Designing a nanobody against a TrmB N-terminal domain protein

The site poses a problem of mixed chemistry: helices put aromatic and aliphatic side chains beside arginines, acids and small polar groups. A binder has to cover the greasy surface without stranding polar groups or crowding like charges. The target is a TrmB N-terminal domain-containing transcription regulator from Candidatus Thermoplasmatota, and the binder is a 121-residue nanobody. All structures and effects here come from computation, not from experiment.

Target sequence: MFDVRIRDGPRISPGDDLHLRVAKFLYKLGLARDRDLEDPASSAAVAVFEELLSGWRSLEELSSRVPRTTAYRLVERMRETGLVEEGKGEGRKRRYRVRGGDLDLALDFLETNVRVYLRILRMEAARLREGL

Starting nanobody: QVQLQESGGGLVQAGGSLRLSCAASGTIPILSLTGWYRQAPGKEREFVAAIASDGSTIYADSVKGRFTISRDNAKNTVYLQMNSLKPEDTAVYYCAVTPFLGGPRSERDYWGQGTQVTVSS

Structure prediction before any mutation:
């Protein structure tokens, strides 16, 4: 299921450290909570996303940072936004990363699919109206 | 189920051109990206280009201006026109359909078998 939640939140500032920058970014997508903004260094969401920004990671590798069940939940949540991809067809353990290893590319994918989805809804609304 | 078959790979001199084709059988999901990835020996697979159902396109920076992705809906086929080829473009090129609908782990991208592109210097 595709699931992106839009939130208005604090903008990233020049003085923010990496953890806070990641927390603010994830907050705007409904992937982080108020407490993650208050203490980004302790955030499981921040830790997982930082790892996936850095390269391919398995759940086992993520489990060294956060409990495995938490890592699984967060990775699945991040995949629902389309920003995180699963490794494909190489006969290895399932691995995850930010799509294409490039956050700008991942956002291009997200933007494109949201736009196509809204076009689909407009066409479906016309069909609904015709049936009334 | 979508099945993908690539064609059009081969050997070409640097500066040359090739056109890859990806014929799809079955219905490509409307909310998806169809595109090309490539993998050189000893390297990770990397994104090349994709096209959405509305015709909008996405390109990797390394191929912008040289490669063009297009679709022929009547033939259910996606093309990659590769111009100004460089030895660094040498790889196996895979066609893929990336459904955007996240969810159960079993919902995965669809991949072709790959076609070899070799660019000699």
């Amino acid at each position: 299921m595709f699931d992106v939640r839009i939130r208005d939140g604090p903008r990233i500032s020049p003085g923010d450290d990496l953890h806070l920058r990641v927390a603010k970014f994830l907050y705007k997508l409904g992937l982080a909570r108020d407490r993650d903004l208050e203490d980004p260094a302790s955030s499981a969401a921040v830790a997982v996303f930082e790892e996936l920004l850095s390269g391919w990671r398995s759940l086992e590798e993520l489990s060294s940072r956060v409990p495995r069940t938490t890592a699984y939940r967060l990775v699945e949540r991040m995949r629902e936004t389309g920003l995180v991809e699963e490794g494909k067809g190489e006969g290895r353990k399932r691995r995850y990363r930010v799509r294409g290893g490039d956050l700008d590319l991942a956002l291009d994918f997200l933007e494109t699919n949201v736009r196509v989805y809204l076009r689909i809804l407009r066409m479906e609304a016309a069909r609904l109206r015709e049936g009334l | 189920q979508v099945q993908l078959q690539e064609s059009g790979g081969g050997l070409v001199q640097a500066g040359g051109s090739l056109r890859l084709s990806c014929a799809a059988s079955g219905t490509i999901p409307i909310l998806s990206l169809t595109g090309w990835y490539r993998q050189a020996p000893g390297k990770e697979r990397e994104f090349v280009a994709a096209i959405a159902s509305d015709g909008s396109t996405i390109y990797a920076d390394s191929v912008k201006g040289r490669f063009t992705i297009s679709r022929d809906n009547a033939k259910n086929t996606v093309y990659l026109q590769m111009n100004s080829l460089k030895p660094e473009d040498t790889a196996v090129y895979y066609c893929a359909v990336t459904p955007f609908l996240g969810g159960p782990r079993s919902e995965r991208d669809y991949w072709g078998q790959g076609t070899q592109v070799t660019v000699s210097s």

Numbering runs sequentially along each chain, without an antibody scheme. At the start, the binder's CDR1 lies against target Phe109, Val116, Tyr117 and Ile120, its CDR2 meets Asp108, Phe109 and Arg115, and its CDR3 reaches Phe2 and Asn113. Each round edits the best design so far and is compared with it.

Round 1 makes Leu33→Pro in CDR1 and Gly102→Arg in CDR3. Here's the deal with this variant: it is predicted to bind far worse. Leu33 rests on target Phe109 and Gly102 grazes Met1, but the edited binder cannot be placed reliably. Proline may distort its loop, or arginine may not fit. The starting design stays.

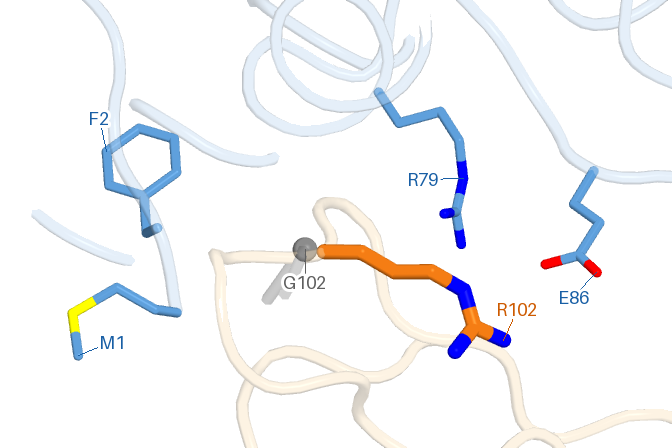
Gly102→Arg near target Met1, Phe2, Arg79 and Glu86, with old side chains gray, new ones orange and target residues blue. In every panel, a dashed line is a polar contact in that particular model; some don't hold up in repeat predictions, and the text doesn't count them.

Round 2 tries Thr98→Val in CDR3, and binding probably persists about unchanged. Threonine only brushes target Arg99, and the similarly shaped valine makes no lasting contact, so the hydroxyl seems to contribute little. The edit is not kept.

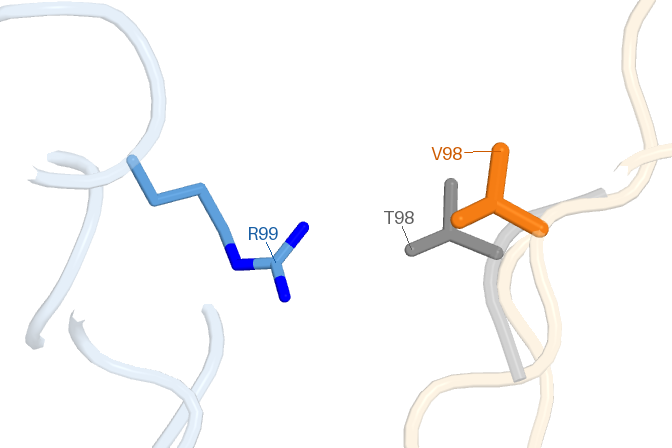
Thr98→Val beside target Arg99.

If we introduce Ser53→Tyr in CDR2 and Leu101→Ile in CDR3 for round 3, we see tighter predicted binding. Ser53 skims target Val116 and Arg119, while tyrosine skims only Val116; residue 101 leans on target Phe2 either way. Binder Ile58 gains target Thr112, and target Val116 trades binder Leu31 for Phe100. These local contacts do not single out either edit. Both carry forward.

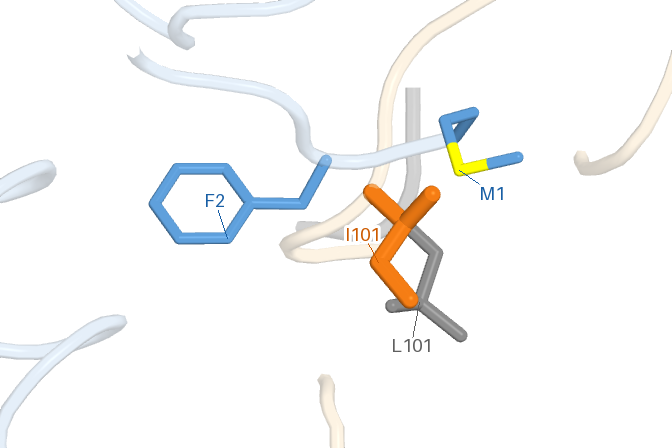
Leu101→Ile beside target Met1 and Phe2.

With Leu31→Tyr in CDR1 and Ala52→Leu in CDR2, the predicted verdict in round 4 is severe impairment. Leu31 touches target Tyr117 and Ile120, but tyrosine keeps only Ile120. Ala52 lightly meets target Thr112 and Val116, whereas leucine presses on Thr112. Binder Ile58 loses target Asp108, although binder Asp54 gains a salt bridge to Arg119. Either larger side chain may crowd the helix, and both are dropped.

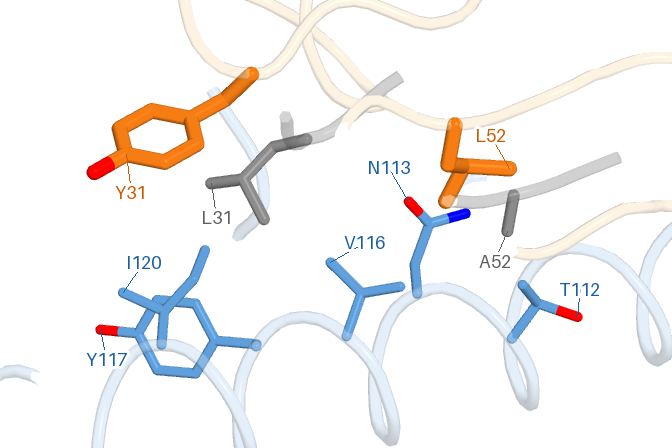
Leu31→Tyr and Ala52→Leu facing target Thr112, Val116, Tyr117 and Ile120.

Round 5 makes Leu31→Thr and Gly102→Ser. Compared with the best design so far, this binder shows a gain in predicted affinity. Thr31 keeps target Tyr117 and gives up Ile120. Gly102's backbone hydrogen bond to target Met1 goes, and serine lies loosely near Arg79 and Glu86. Binder Phe100 gains a backbone hydrogen bond to target Arg99, and binder Pro104 settles against Glu86. A reseated CDR3 may explain the gain, though the edits cannot be separated. Both carry forward.

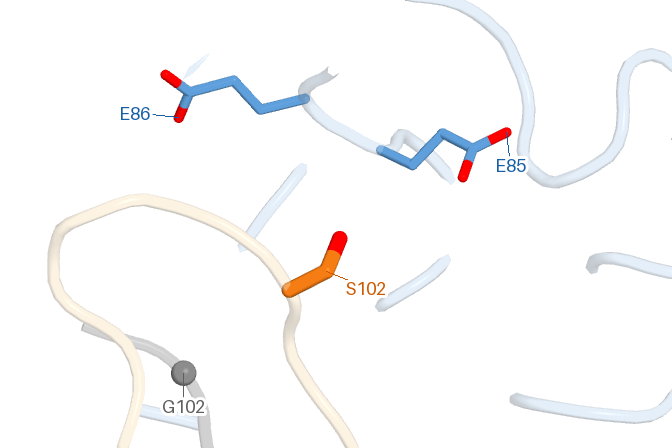
Gly102→Ser near target Glu85 and Glu86, with the old binder laid onto the new pose.

With Ala52→Gly and Ile101→Leu in place in round 6, predicted binding falls sharply. Glycine loses alanine's light touch on target Thr112 and Val116, while leucine keeps Phe2 and adds Thr81 and Gly82. The binder shifts, undoing the contacts of its Thr31, Phe100 backbone and Pro104 with target Tyr117, Arg99 and Glu86. A looser CDR2 or the altered branching at 101 could be responsible. Neither edit stays.

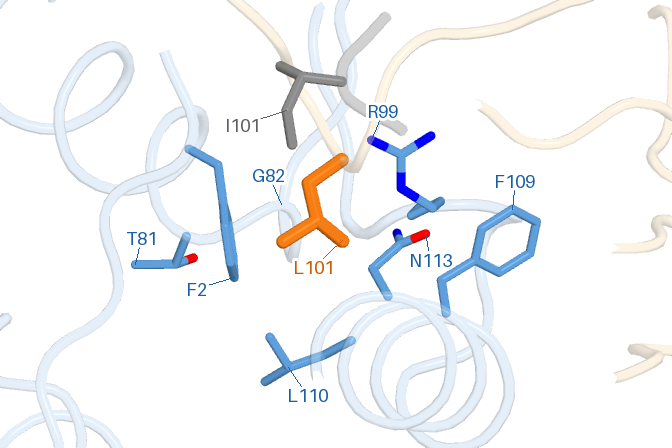
Ile101→Leu among target Phe2, Thr81, Gly82 and Arg99.

Round 7 makes Leu33→Tyr alone, and the variant is predicted to bind better. Leucine simply lies on target Phe109. Tyrosine covers Phe109 and Thr112 and hydrogen-bonds to the Phe109 backbone and to Asn113. Binder Ser102 also gains a hydrogen bond to the target's Glu86 backbone. A ring with a polar tip appears well matched to this partly greasy, partly polar patch. The edit carries forward.

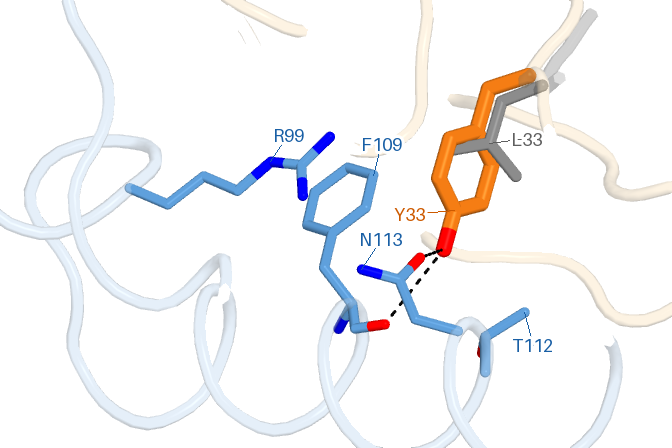
Leu33→Tyr beside target Arg99, Phe109, Thr112 and Asn113.

For the Tyr53→Phe and Ser56→Thr variant of round 8, both edits in CDR2, binding probably holds about steady. Tyr53 by now rests against target Arg119, and phenylalanine does likewise. Thr56 preserves serine's hydrogen bond to target Arg115 and adds contact with Thr112. The ring at 53 and the hydroxyl at 56 survive, which may be what matters. Neither edit is kept.

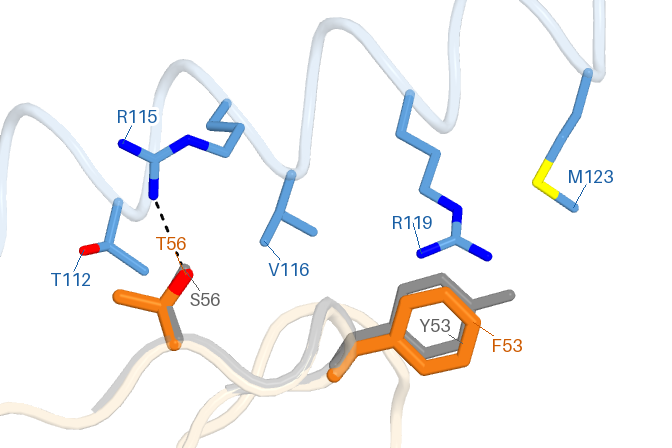
Tyr53→Phe and Ser56→Thr near target Thr112, Arg115 and Arg119.

If we introduce Tyr53→His and, in CDR3, Phe100→Ile for round 9, we see looser predicted binding. Histidine loses tyrosine's hold on target Arg119, and binder Asp54 loses its salt bridge to Arg115. Ile100 retains phenylalanine's contacts with target Arg99, Asn113, Val116 and Tyr117. The visible damage is in CDR2, but a poorer fit at 100 cannot be excluded. Both are discarded.

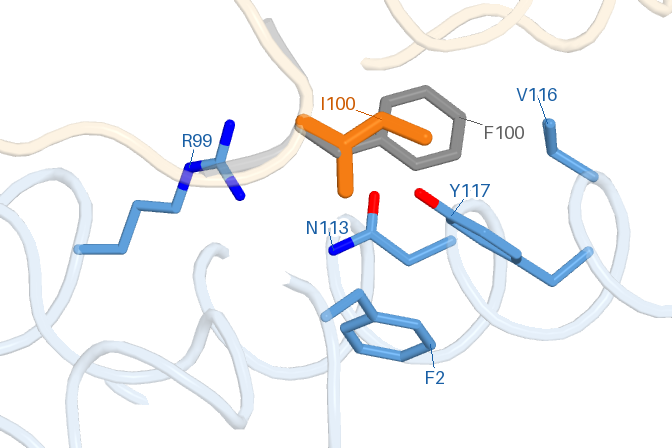
Phe100→Ile among target Arg99, Asn113, Val116 and Tyr117.

If Ile58→Phe is introduced in CDR2 in round 10, the computed verdict is a large impairment. Isoleucine sits on target Asp108 and Phe109; the ring reaches Leu105 and Thr112 as well. Yet binder Ser102 loses its hydrogen bond to target Glu86. The added contacts do not explain the result; perhaps the extra bulk disturbs how the binder sits. Ile58 stays.

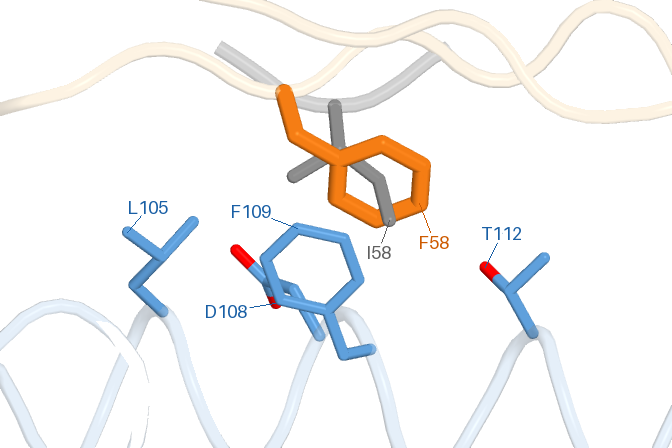
Ile58→Phe against target Leu105, Asp108, Phe109 and Thr112.

Round 11 makes Asp54→Arg in CDR2 and Pro104→Arg in CDR3, and the binder shows a large loss of predicted affinity. Aspartate's salt bridge to target Arg115 gives way to an arginine lying against target Arg119. Proline's contact with target Glu86 becomes a glancing one with Arg79. Binder Glu44, Tyr53 and Ser56 lose target Arg95, Arg119 and Arg115, respectively. Charge repulsion is a likely cause, though neither edit is isolated. Both are dropped.

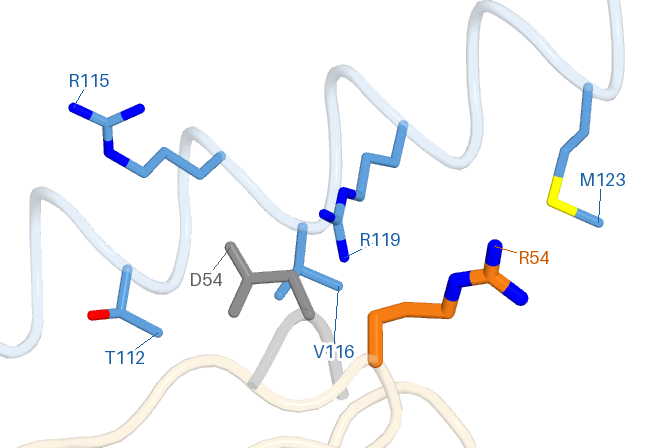
Asp54→Arg near target Arg115, Val116 and Arg119.

With Tyr33→Phe in place in round 12, predicted binding falls. The ring still covers target Phe109 and Thr112 and touches Asn113, but tyrosine's hydrogen bonds are gone, as is the one from binder Ser56 to target Arg115. Only a hydroxyl has been removed, which suggests that it contributes beyond the ring. Tyr33 stays.

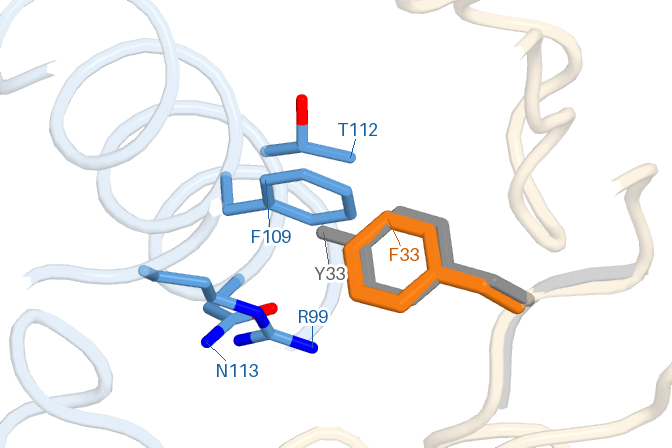
Tyr33→Phe beside target Phe109, Thr112 and Asn113.

Round 13 tries Gly103→Ser in CDR3, and this variant is expected to bind about the same. Glycine grazes target Glu86, and serine grazes Arg79 too. Binder Ile101, Ser102 and Arg105 lose contacts with target Arg79, Glu86 and Glu76, respectively, so these may be individually dispensable. The edit is not adopted.

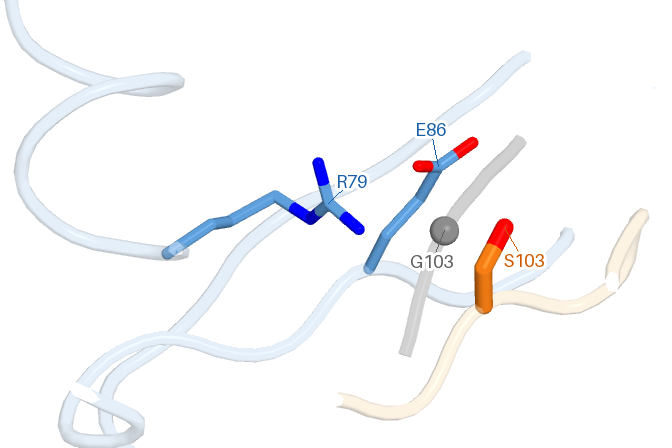
Gly103→Ser near target Arg79 and Glu86.

For the Thr31→Ser and Tyr53→Ser variant of round 14, binding probably deteriorates. Threonine's contact with target Tyr117 fades to a brush with Tyr117 and Ile120. Ser53 leaves target Arg119 and just reaches Val116, while binder Asp54 trades its Arg115 salt bridge for contact with Arg119. Either smaller side chain may leave the helix poorly covered. Neither is kept.

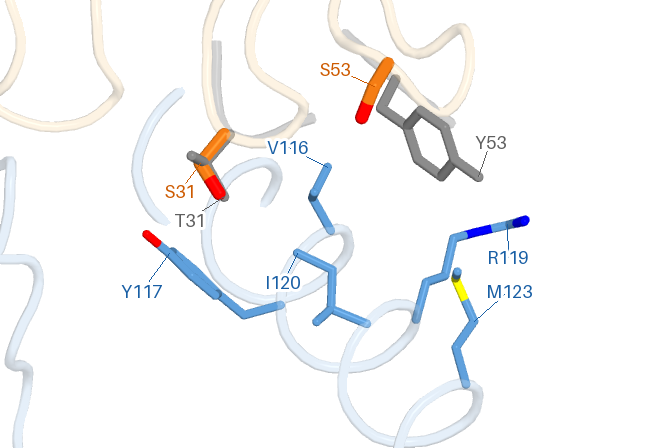
Thr31→Ser and Tyr53→Ser facing target Val116, Tyr117, Arg119 and Ile120.

If we introduce Tyr33→Ile in round 15, we see looser predicted binding. Isoleucine keeps contact with target Phe109 but forfeits Thr112 and tyrosine's hydrogen bonds. Binder Ser102 also loses its bond to target Glu86. Hydrophobic contact alone again seems insufficient here, and Tyr33 stays.

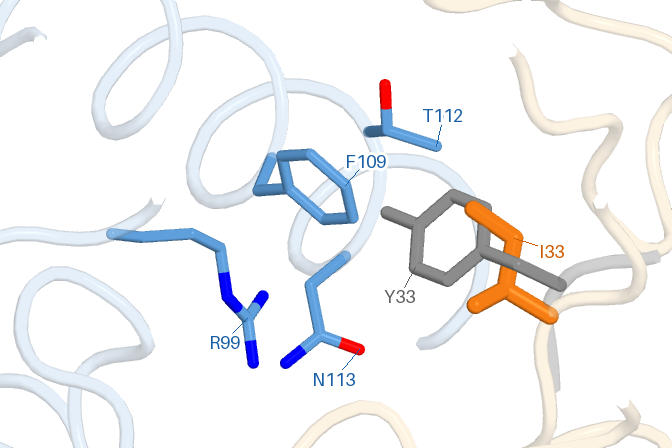
Tyr33→Ile beside target Phe109, Thr112 and Asn113.

If Tyr33→Leu and Ile101→Leu are introduced in round 16, the predicted verdict is heavy impairment. Leu33 retains only target Phe109, without hydrogen bonds, and residue 101 keeps Phe2 but swaps Arg79 for Met1. Binder Tyr53, Phe100 and Ser102 lose target Arg119, Tyr117 and Glu86, respectively. Losing Tyr33 probably accounts for part of this, and Leu101 may add to it. Both are dropped.

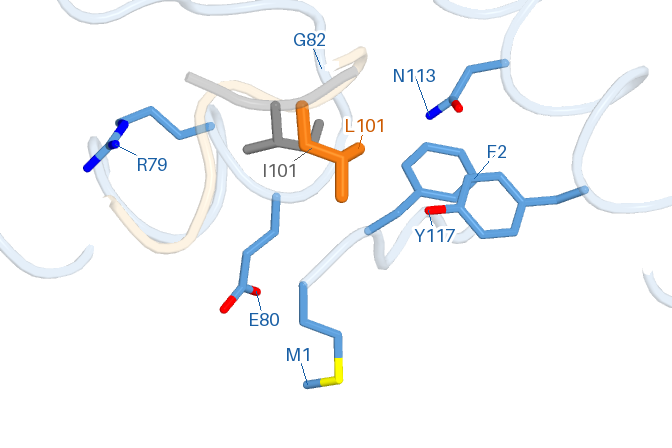
Ile101→Leu near target Met1, Phe2 and Arg79.

The best design overall is that of round 7, carrying Leu31→Thr, Leu33→Tyr, Ser53→Tyr, Leu101→Ile and Gly102→Ser. It is predicted to bind far better than the start, with a confidently modelled interface.

Final nanobody: QVQLQESGGGLVQAGGSLRLSCAASGTIPITSYTGWYRQAPGKEREFVAAIAYDGSTIYADSVKGRFTISRDNAKNTVYLQMNSLKPEDTAVYYCAVTPFISGPRSERDYWGQGTQVTVSS

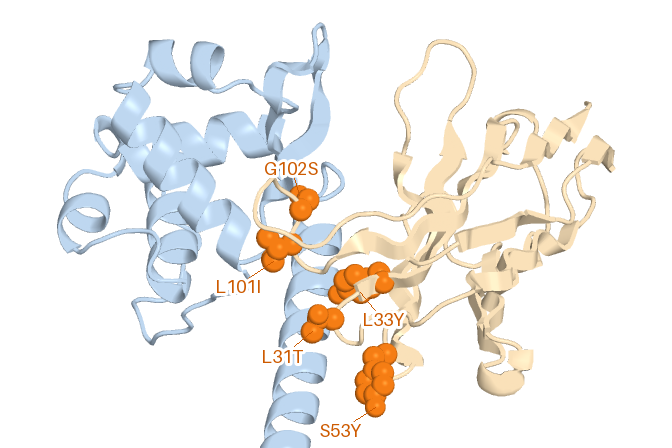
The final complex, with the target pale blue, the binder pale orange and side chains that differ from the start as orange spheres.

The predictions favor a binder that covers the target's helical face from Phe109 to Ile120 while satisfying its polar groups. The clearest preference is tyrosine at binder position 33, with a ring for target Phe109 and Thr112 and a hydroxyl for hydrogen bonding; phenylalanine, isoleucine and leucine all fare worse. At binder position 58, isoleucine is favored over a bulkier ring.

The other preferences rest on paired edits and are less certain. In the binder's CDR2, they are tyrosine or phenylalanine at 53 against target Arg119, and an acid at 54 and a small hydroxyl at 56 for target Arg115. Binder Thr31 and Phe100 suit target Tyr117, Ile101 suits Phe2, and Ser102 and Pro104 suit the strand at Glu86. The predictions argue against placing arginines beside the target's own, and give no support to changing binder Ala52 or adding bulk merely to touch more surface.